Client: The target is a DUF3617 family protein from Sphingomonadales: MMKTTAFLAAIVAATTATAATAQTFTFQSMANSPAMAMSNKAPDGRTYGAAAFSGSGETSWADGKKSKYTFKCITMSQPPHDSIFMSHMMCDVAASDGNFFVTFGCNNMSADEQGCVGGLAGTSGVYAGKSGGLTSHGKGAASNGTGQWND

The starting minibinder is: GRDAELAAYRRFAERMNEEELEQDIGILKVNLKPARKHSPAKAELFAEMIRLAEEQLERVRRR

A model of the two together, with the target as the first chain:
């Protein structure tokens, strides 16, 4: 007659609810020559116009991961009396891990530099249903900035 | 809302380095001036974001 004494091992499973934290990133982009551009100079000395262009870039995440992307954008100037911003840009972004849309408002930081603030709306993949914000510094065809995804 | 947006920006700014903070402050400042003329609510948001970024920049520079 053998009785096996069962050892009660109390494993405390710590269920940690992972708090939703903003996924922060930096990015660098390069634009191709515009597929379409128009411009005209008004009597007030400002150039008004619009453009459609594409390009590519890379996102660097706070956890060290990198994602490559391509984009297609449209941009247009705004009359000064109607807007905070001198121009707006809308971009459709395709990344290896999903798609998202960006909208920007921009003003000049200097003669050849723009400072933009924008919003993010995820459309597919890891971005689906998420929103966020970003800033972008542009000079010529190059841009760089920082941002975060919420939710 | 505005409070949630500022809370998110505070957490984000705490992760920025000096160069990123300087760039963000510059971008926000060029957008603040026209916002004061056209949207007081947005101007307040940009001004608060600038304040948060400048506080963090001072902390980073003191190290």
């Amino acid at each position: 007659m053998m009785k096996t004494t069962a050892f009660l091992a109390a494993i405390v499973a710590a269920t940690t609810a992972t708090a939703a934290t903003a996924q922060t990133f930096t990015f660098q982009s390069m634009a191709n020559s515009p597929a379409m551009a128009m411009s005209n100079k008004a009597p007030d000395g400002r150039t008004y116009g619009a453009a459609a262009f594409s390009g590519s870039g890379e996102t660097s995440w706070a956890d060290g991961k990198k994602s490559k992307y391509t984009f297609k954008c449209i941009t247009m100037s705004q009359p000064p009396h109607d807007s905070i911003f001198m121009s707006h840009m809308m971009c459709d972004v395709a990344a290896s891990d999903g798609n998202f849309f960006v909208t920007f408002g921009c003003n000049n930081m200097s003669a050849d530099e723009q400072g933009c603030v924008g919003g993010l709306a995820g459309t597919s993949g890891v971005y689906a249903g998420k929103s966020g914000g970003l800033t972008s510094h542009g000079k010529g065809a190059a841009s760089n900035g920082t941002g975060q995804w919420n939710d | 809302g505005r409070d949630a947006e500022l809370a998110a920006y505070r957490r984000f700014a705490e992760r920025m380095n000096e160069e990123e903070l300087e760039q963000d402050i510059g971008i926000l400042k060029v957008n603040l001036k026209p916002a004061r003329k056209h949207s007081p609510a947005k101007a307040e948001l940009f001004a608060e974001m600038i304040r948060l970024a400048e506080e963090q920049l001072e902390r980073v520079r003191r190290r």

Consultant: Every structure and binding outcome here is predicted from modelled interfaces, not measured.

Client: The first round is V30Q, in the binder's second helix, where valine rests against target M109.

Consultant: It is expected to reduce affinity, though no reliable pose emerges to show new contacts. A longer, polar side chain may suit the greasy methionine poorly. The starting design remains the reference.

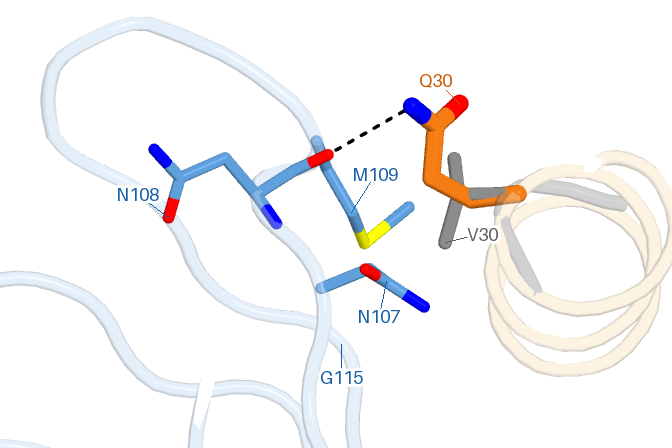
V30Q near target M109 and N107, with the old side chain gray, the new one orange and target residues blue. Only one of the repeated predictions is pictured each time, with dashes for its possible hydrogen bonds; a bond that most other predictions lack is treated as absent in the text.

Client: What about R15Y with H38N? Binder R15 grazes target T24 and A62, while H38 lies against target S83 and I84.

Consultant: Predicted affinity is essentially unchanged, so neither is kept. Y15 only brushes T24, and N38 gives up I84 but hydrogen-bonds to the S83 backbone, perhaps an even trade.

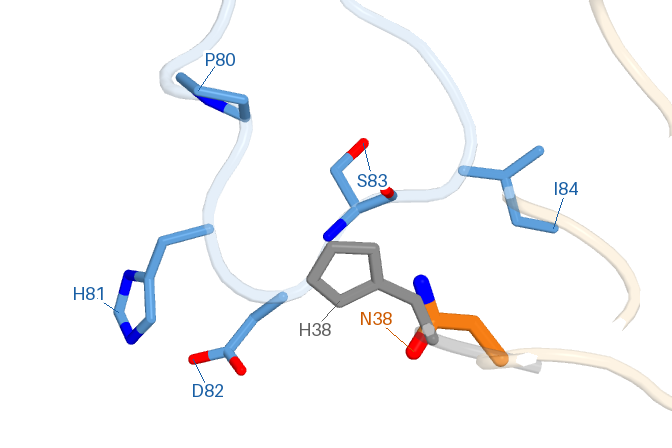
H38N beside target S83 and I84.

Client: And F12L, in the first helix? The phenylalanine sits against target T24, T146 and Q148.

Consultant: This is expected to enhance affinity greatly and becomes the reference. Leucine touches T24, T146 and G147, and binder R15 settles against T24. The rigid ring probably fits this strand surface less well than a flexible chain.

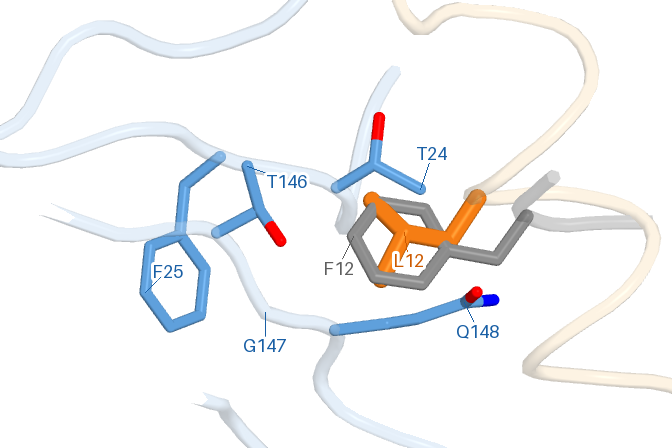
F12L among target T24, T146, G147 and Q148.

Client: Next come N31Q and P34I. Binder N31 touches target F85 and hydrogen-bonds to N107 and the G115 backbone; P34 meets target I84.

Consultant: The pair is expected to reduce affinity sharply and is dropped. With no trustworthy pose, I can only suggest that glutamine overshoots those partners or that losing proline reshapes the helix.

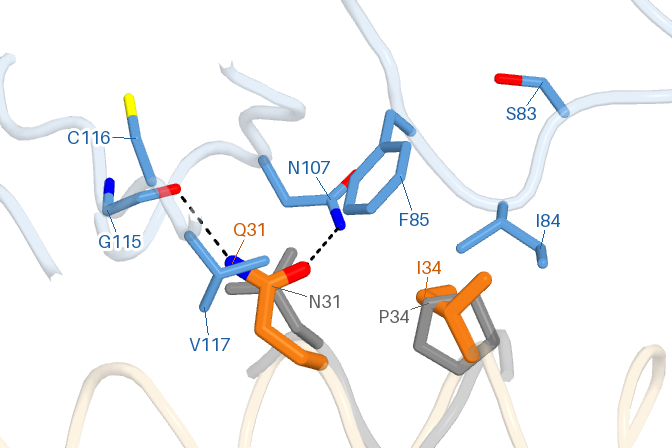
N31Q and P34I near target I84, F85, N107 and G115.

Client: How about L12R with H38K? The leucine contacts target T24, T146 and G147, and the histidine target S83 and I84.

Consultant: Together they are expected to enhance affinity, making a new reference. R12 keeps leucine's contacts, adds L134 and Q148, and hydrogen-bonds to T135, T146 and Q148, although binder R15 leaves T24. K38 stays on I84 and bonds to the backbone of P80, H81 and S83. Long hydrogen-bond donors plausibly suit both oxygen-rich patches, but the credit cannot be divided.

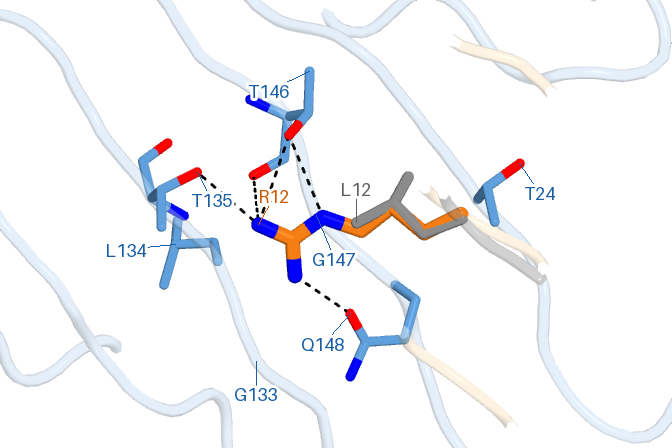
L12R beside target T135, T146 and Q148.

Client: What does E20D do? This second-helix glutamate only skims target T26.

Consultant: Affinity is expected to stay level, and the reference stands. D20 touches target T146 as binder R12 loses its packing there, and R15 regains T24. The changes may cancel.

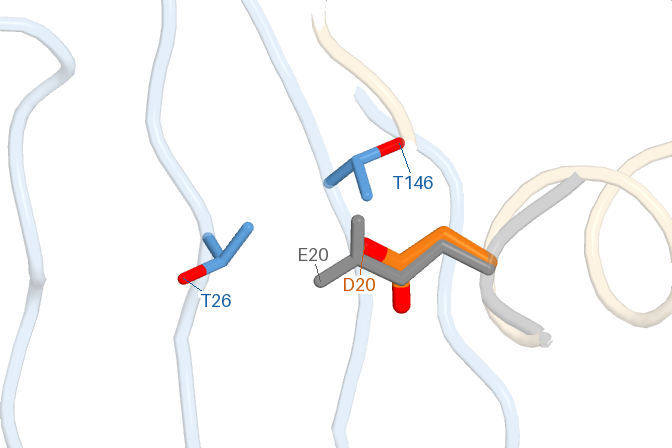
E20D near target T26 and T146.

Client: Now G26A, V30A and N31H. Binder G26 grazes target M109, V30 leans on it, and N31 engages target F85, N107 and G115.

Consultant: Little change in affinity is predicted, so none is kept. A26 still grazes M109 and A30 still rests on it. H31 lies against F85, N107, G115, C116 and V117, bonding to the G105 and G115 backbones, while binder I27 loses C116. A small nonpolar residue seems tolerable at 30.

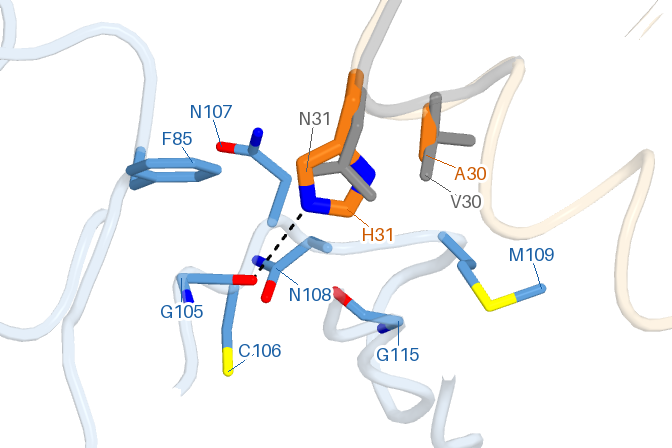
N31H and V30A near target F85, N107, M109 and G115.

Client: And A8I with P34R? The first-helix alanine touches target Q148, and the proline target I84.

Consultant: They are expected to reduce affinity and are discarded. I8 keeps Q148, while R34 touches I84 and N107 and bonds to the S83 and I84 backbones. Those added contacts do not explain the decline, and either edit could be responsible.

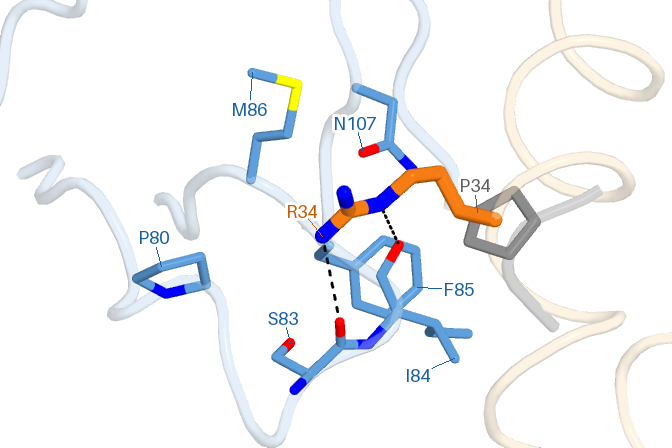
P34R beside target S83, I84 and N107.

Client: This round combines I27F, N31I and K38E. Binder I27 nestles among target M109, G115, C116 and T135 through H137. N31 bonds to target N107 and G115, and K38 to the backbone of the target's P80 loop.

Consultant: Lower affinity is predicted, so the reference holds. F27 shifts from the T135 strand toward N107 and V117, I31 retains only F85, and E38 trades the backbone bonds for one to S83. Binder R12 also loses its T135 bond, and V30 leaves M109. Removing donors at 31 and 38 may matter, as may the bulkier ring.

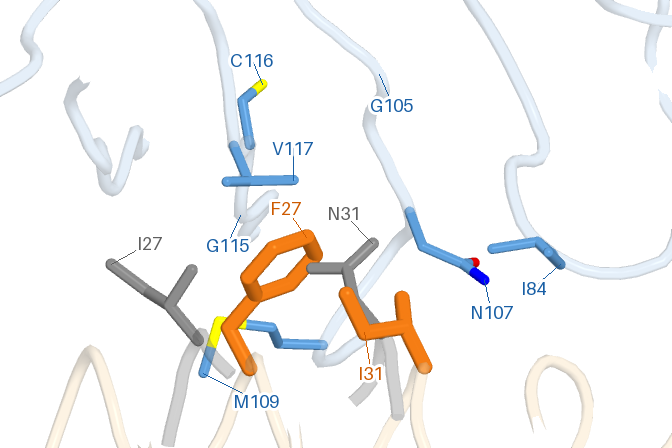
I27F and N31I near target N107, M109, G115 and V117.

Client: What about N31H alone, replacing the asparagine that meets target F85, N107 and G115?

Consultant: It is expected to leave affinity about the same and is not adopted. Histidine preserves the bonds to N107 and the G115 backbone and adds C106 and V117, while binder I27 loses C116. Its ring nitrogens apparently stand in for the amide.

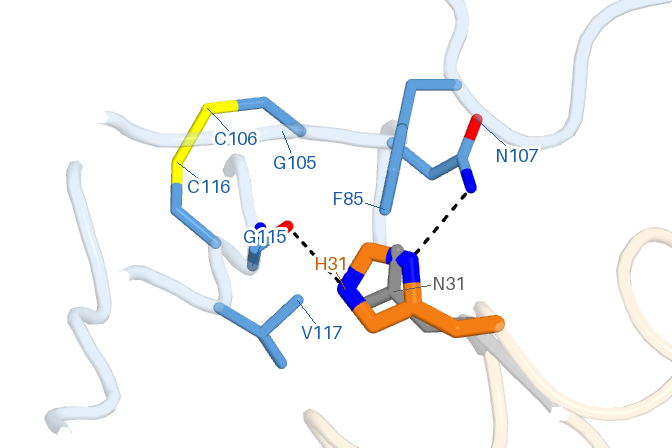
N31H among target F85, C106, N107, G115 and V117.

Client: And K42Y, in the third helix, where lysine lies against target I84?

Consultant: No real shift in affinity is predicted, and the reference stays. Tyrosine also covers I84, and binder R15 picks up T24. Either a lysine's carbon chain or a ring seems adequate here.

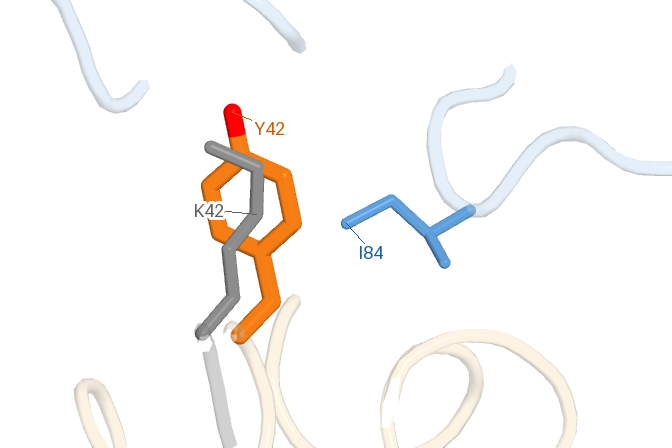
K42Y beside target I84.

Client: Next is Q23K. This second-helix glutamine rests on target H137 and hydrogen-bonds to target N144.

Consultant: That edit is expected to reduce affinity and is dropped. Lysine keeps both interactions, so the contacts offer no explanation. A positive charge may be less welcome here than a neutral amide.

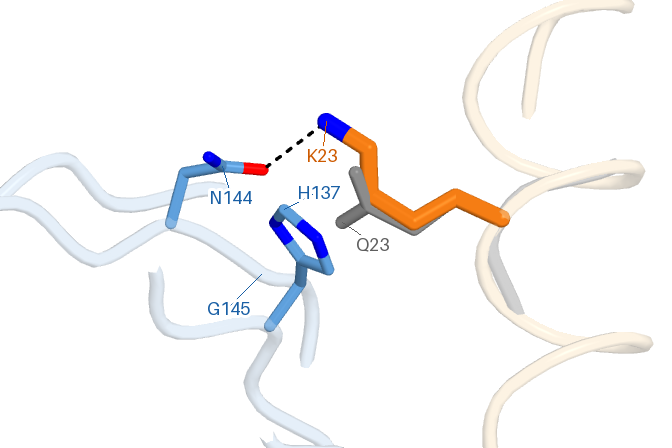
Q23K beside target H137 and N144.

Client: What if R2M accompanies N31H? Binder R2 has no lasting target contact, and N31 has its links to target F85, N107 and G115.

Consultant: Predicted affinity barely moves, so neither is retained. M2 makes no lasting contact either, and H31 sits as it does alone, suggesting position 2 contributes little.

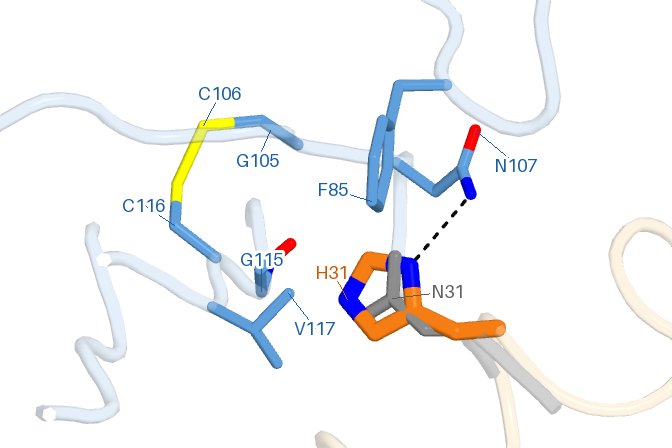
N31H near target F85, N107 and G115.

Client: Then D24K, V30I and P34N? Binder D24 touches and hydrogen-bonds to target T135, V30 meets target M109, and P34 target I84.

Consultant: Expect these to reduce affinity severely; they are set aside. No dependable pose remains to inspect. Reversing the charge at 24 could break the T135 bond and repel binder R12, but the other edits are suspects too.

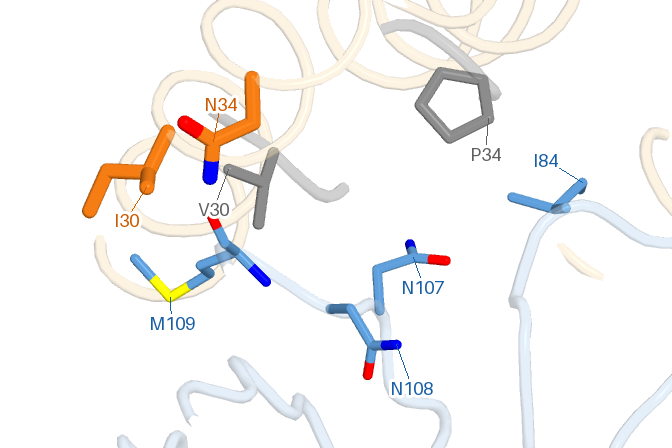
V30I and P34N near target M109 and I84.

Client: How do E5A, N31H and K42Y fare? First-helix E5 has no steady partner, N31 engages target F85, N107 and G115, and K42 touches target I84.

Consultant: The trio is expected to enhance affinity and becomes the reference. A5 has no steady partner either, H31 keeps the hydrogen bonds and adds C106 and V117, and Y42 covers I84. Binder R15 gains T24 while I27 loses C116. N31H and K42Y are each neutral alone, so they may cooperate, or alanine may steady the helix; the contacts cannot decide.

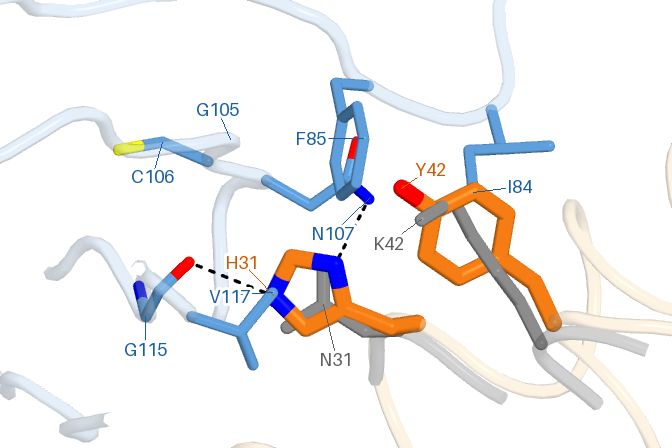
N31H and K42Y near target I84, F85, N107 and V117.

Client: Now Q23A, K38R and F46W. Binder Q23 engages target H137 and N144, K38 touches target I84 and bonds to the P80 and H81 backbones, and third-helix F46 meets target V117.

Consultant: A large reduction in affinity is predicted, and the reference stands. A23 keeps H137 but loses N144, R38 loses the backbone bonds and scarcely reaches I84, and W46 stays on V117. Binder A8 also leaves Q148, and R12 leaves G133 and L134. Losing polar anchors at separate sites probably loosens the whole interface.

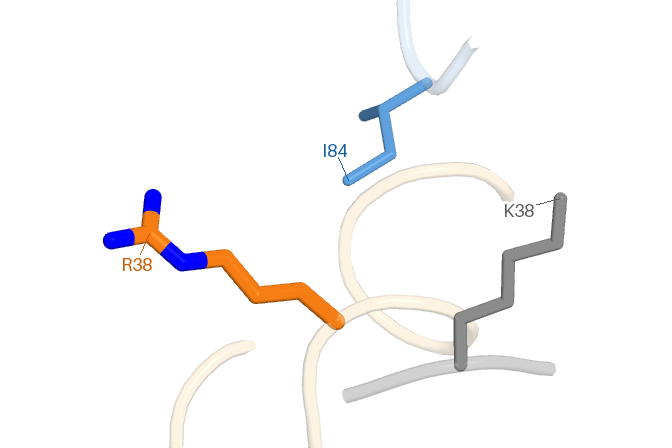
K38R near target I84, with the old binder laid onto the new pose.

Client: What of I27W, V30H and P34L? Binder I27 fills the space between target M109, G115 and the T135 strand, with V30 on target M109 and P34 on target I84.

Consultant: They are expected to reduce affinity drastically and are not kept. No credible pose is found. Larger side chains may crowd this central face, though none can be blamed individually.

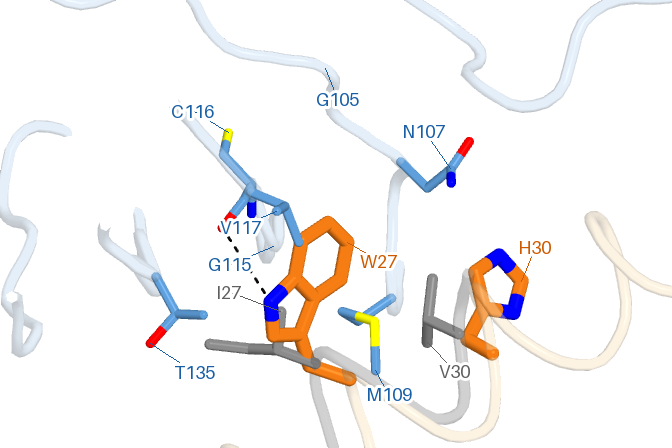
I27W and V30H near target M109, G115 and T135.

Client: And Q23N, shortening the glutamine that reaches target H137 and N144?

Consultant: Predicted affinity falls, so glutamine stays. Asparagine touches H137 but loses the N144 bond, and binder H31 slips off V117. Since lysine keeps that bond and also fares worse, the site probably prefers both reach and a neutral amide.

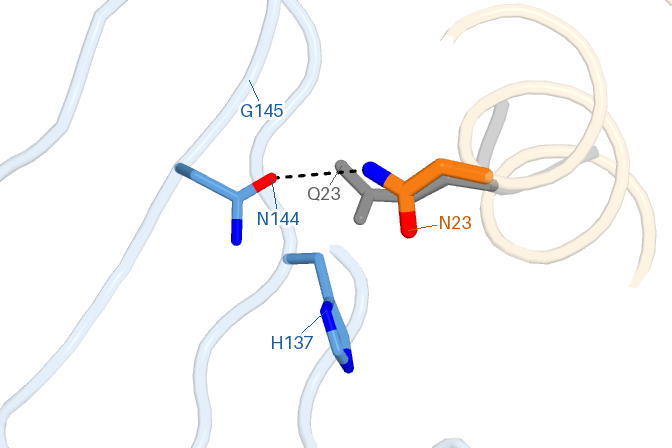
Q23N beside target H137 and N144.

Client: How about A8L, E20Y and H31P? Binder A8 touches target Q148 and E20 target T146. H31 contacts target F85, C106 and V117 and bonds to N107 and G115.

Consultant: This set is expected to reduce affinity and is dropped. L8 moves to N150, Y20 spreads over T26, G145 and T146, and P31 keeps only F85. Binder V30 and F46 lose their partners too. Proline cannot donate hydrogen bonds and may distort the helix, a plausible but unisolated cause.

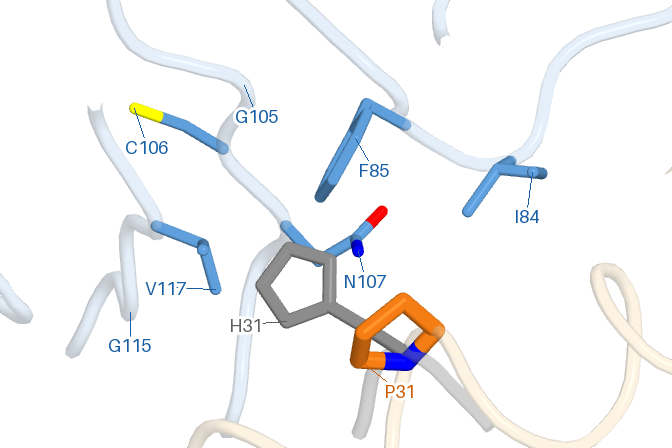
H31P near target F85, N107, G115 and V117.

Client: Which design comes out best overall?

Consultant: The one carrying E5A, F12R, N31H, H38K and K42Y, with a confidently modelled interface and much higher predicted affinity than the start: GRDAALAAYRRRAERMNEEELEQDIGILKVHLKPARKKSPAYAELFAEMIRLAEEQLERVRRR

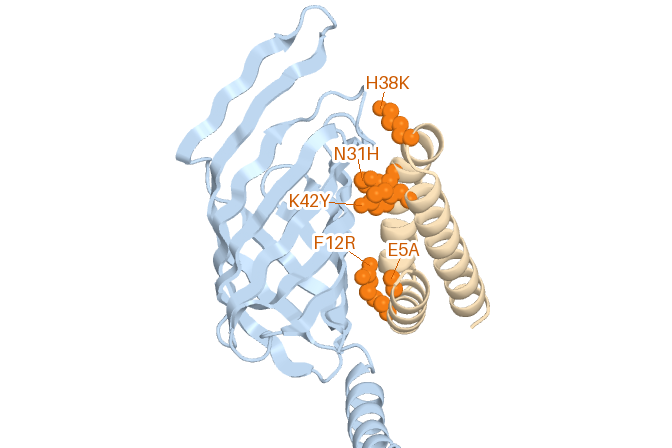
The final complex, with the target pale blue, the binder pale orange and side chains that differ from the start as orange spheres.

Client: So what does this target want from a binder?

Consultant: The predictions favor a nonpolar center with polar anchors around it. At binder position 12, leucine is strongly preferred to phenylalanine, and arginine, reaching target T135, T146 and Q148, does better still when paired with K38 on the target's P80 loop. Position 23 favors glutamine for target H137 and N144, and 31 favors asparagine or histidine for target N107 and G115. The best design also keeps D24 on target T135, I27 and V30 against M109, P34 and Y42 on I84, and F46 on V117.

The predictions argue against lysine or asparagine at 23 and glutamine at 30. From combined edits, and so less certainly, they also discourage aromatic rings at 27, a positive charge at 24, replacing P34, enlarging A8, glutamate or arginine at 38, and side chains at 31 that cannot hydrogen-bond.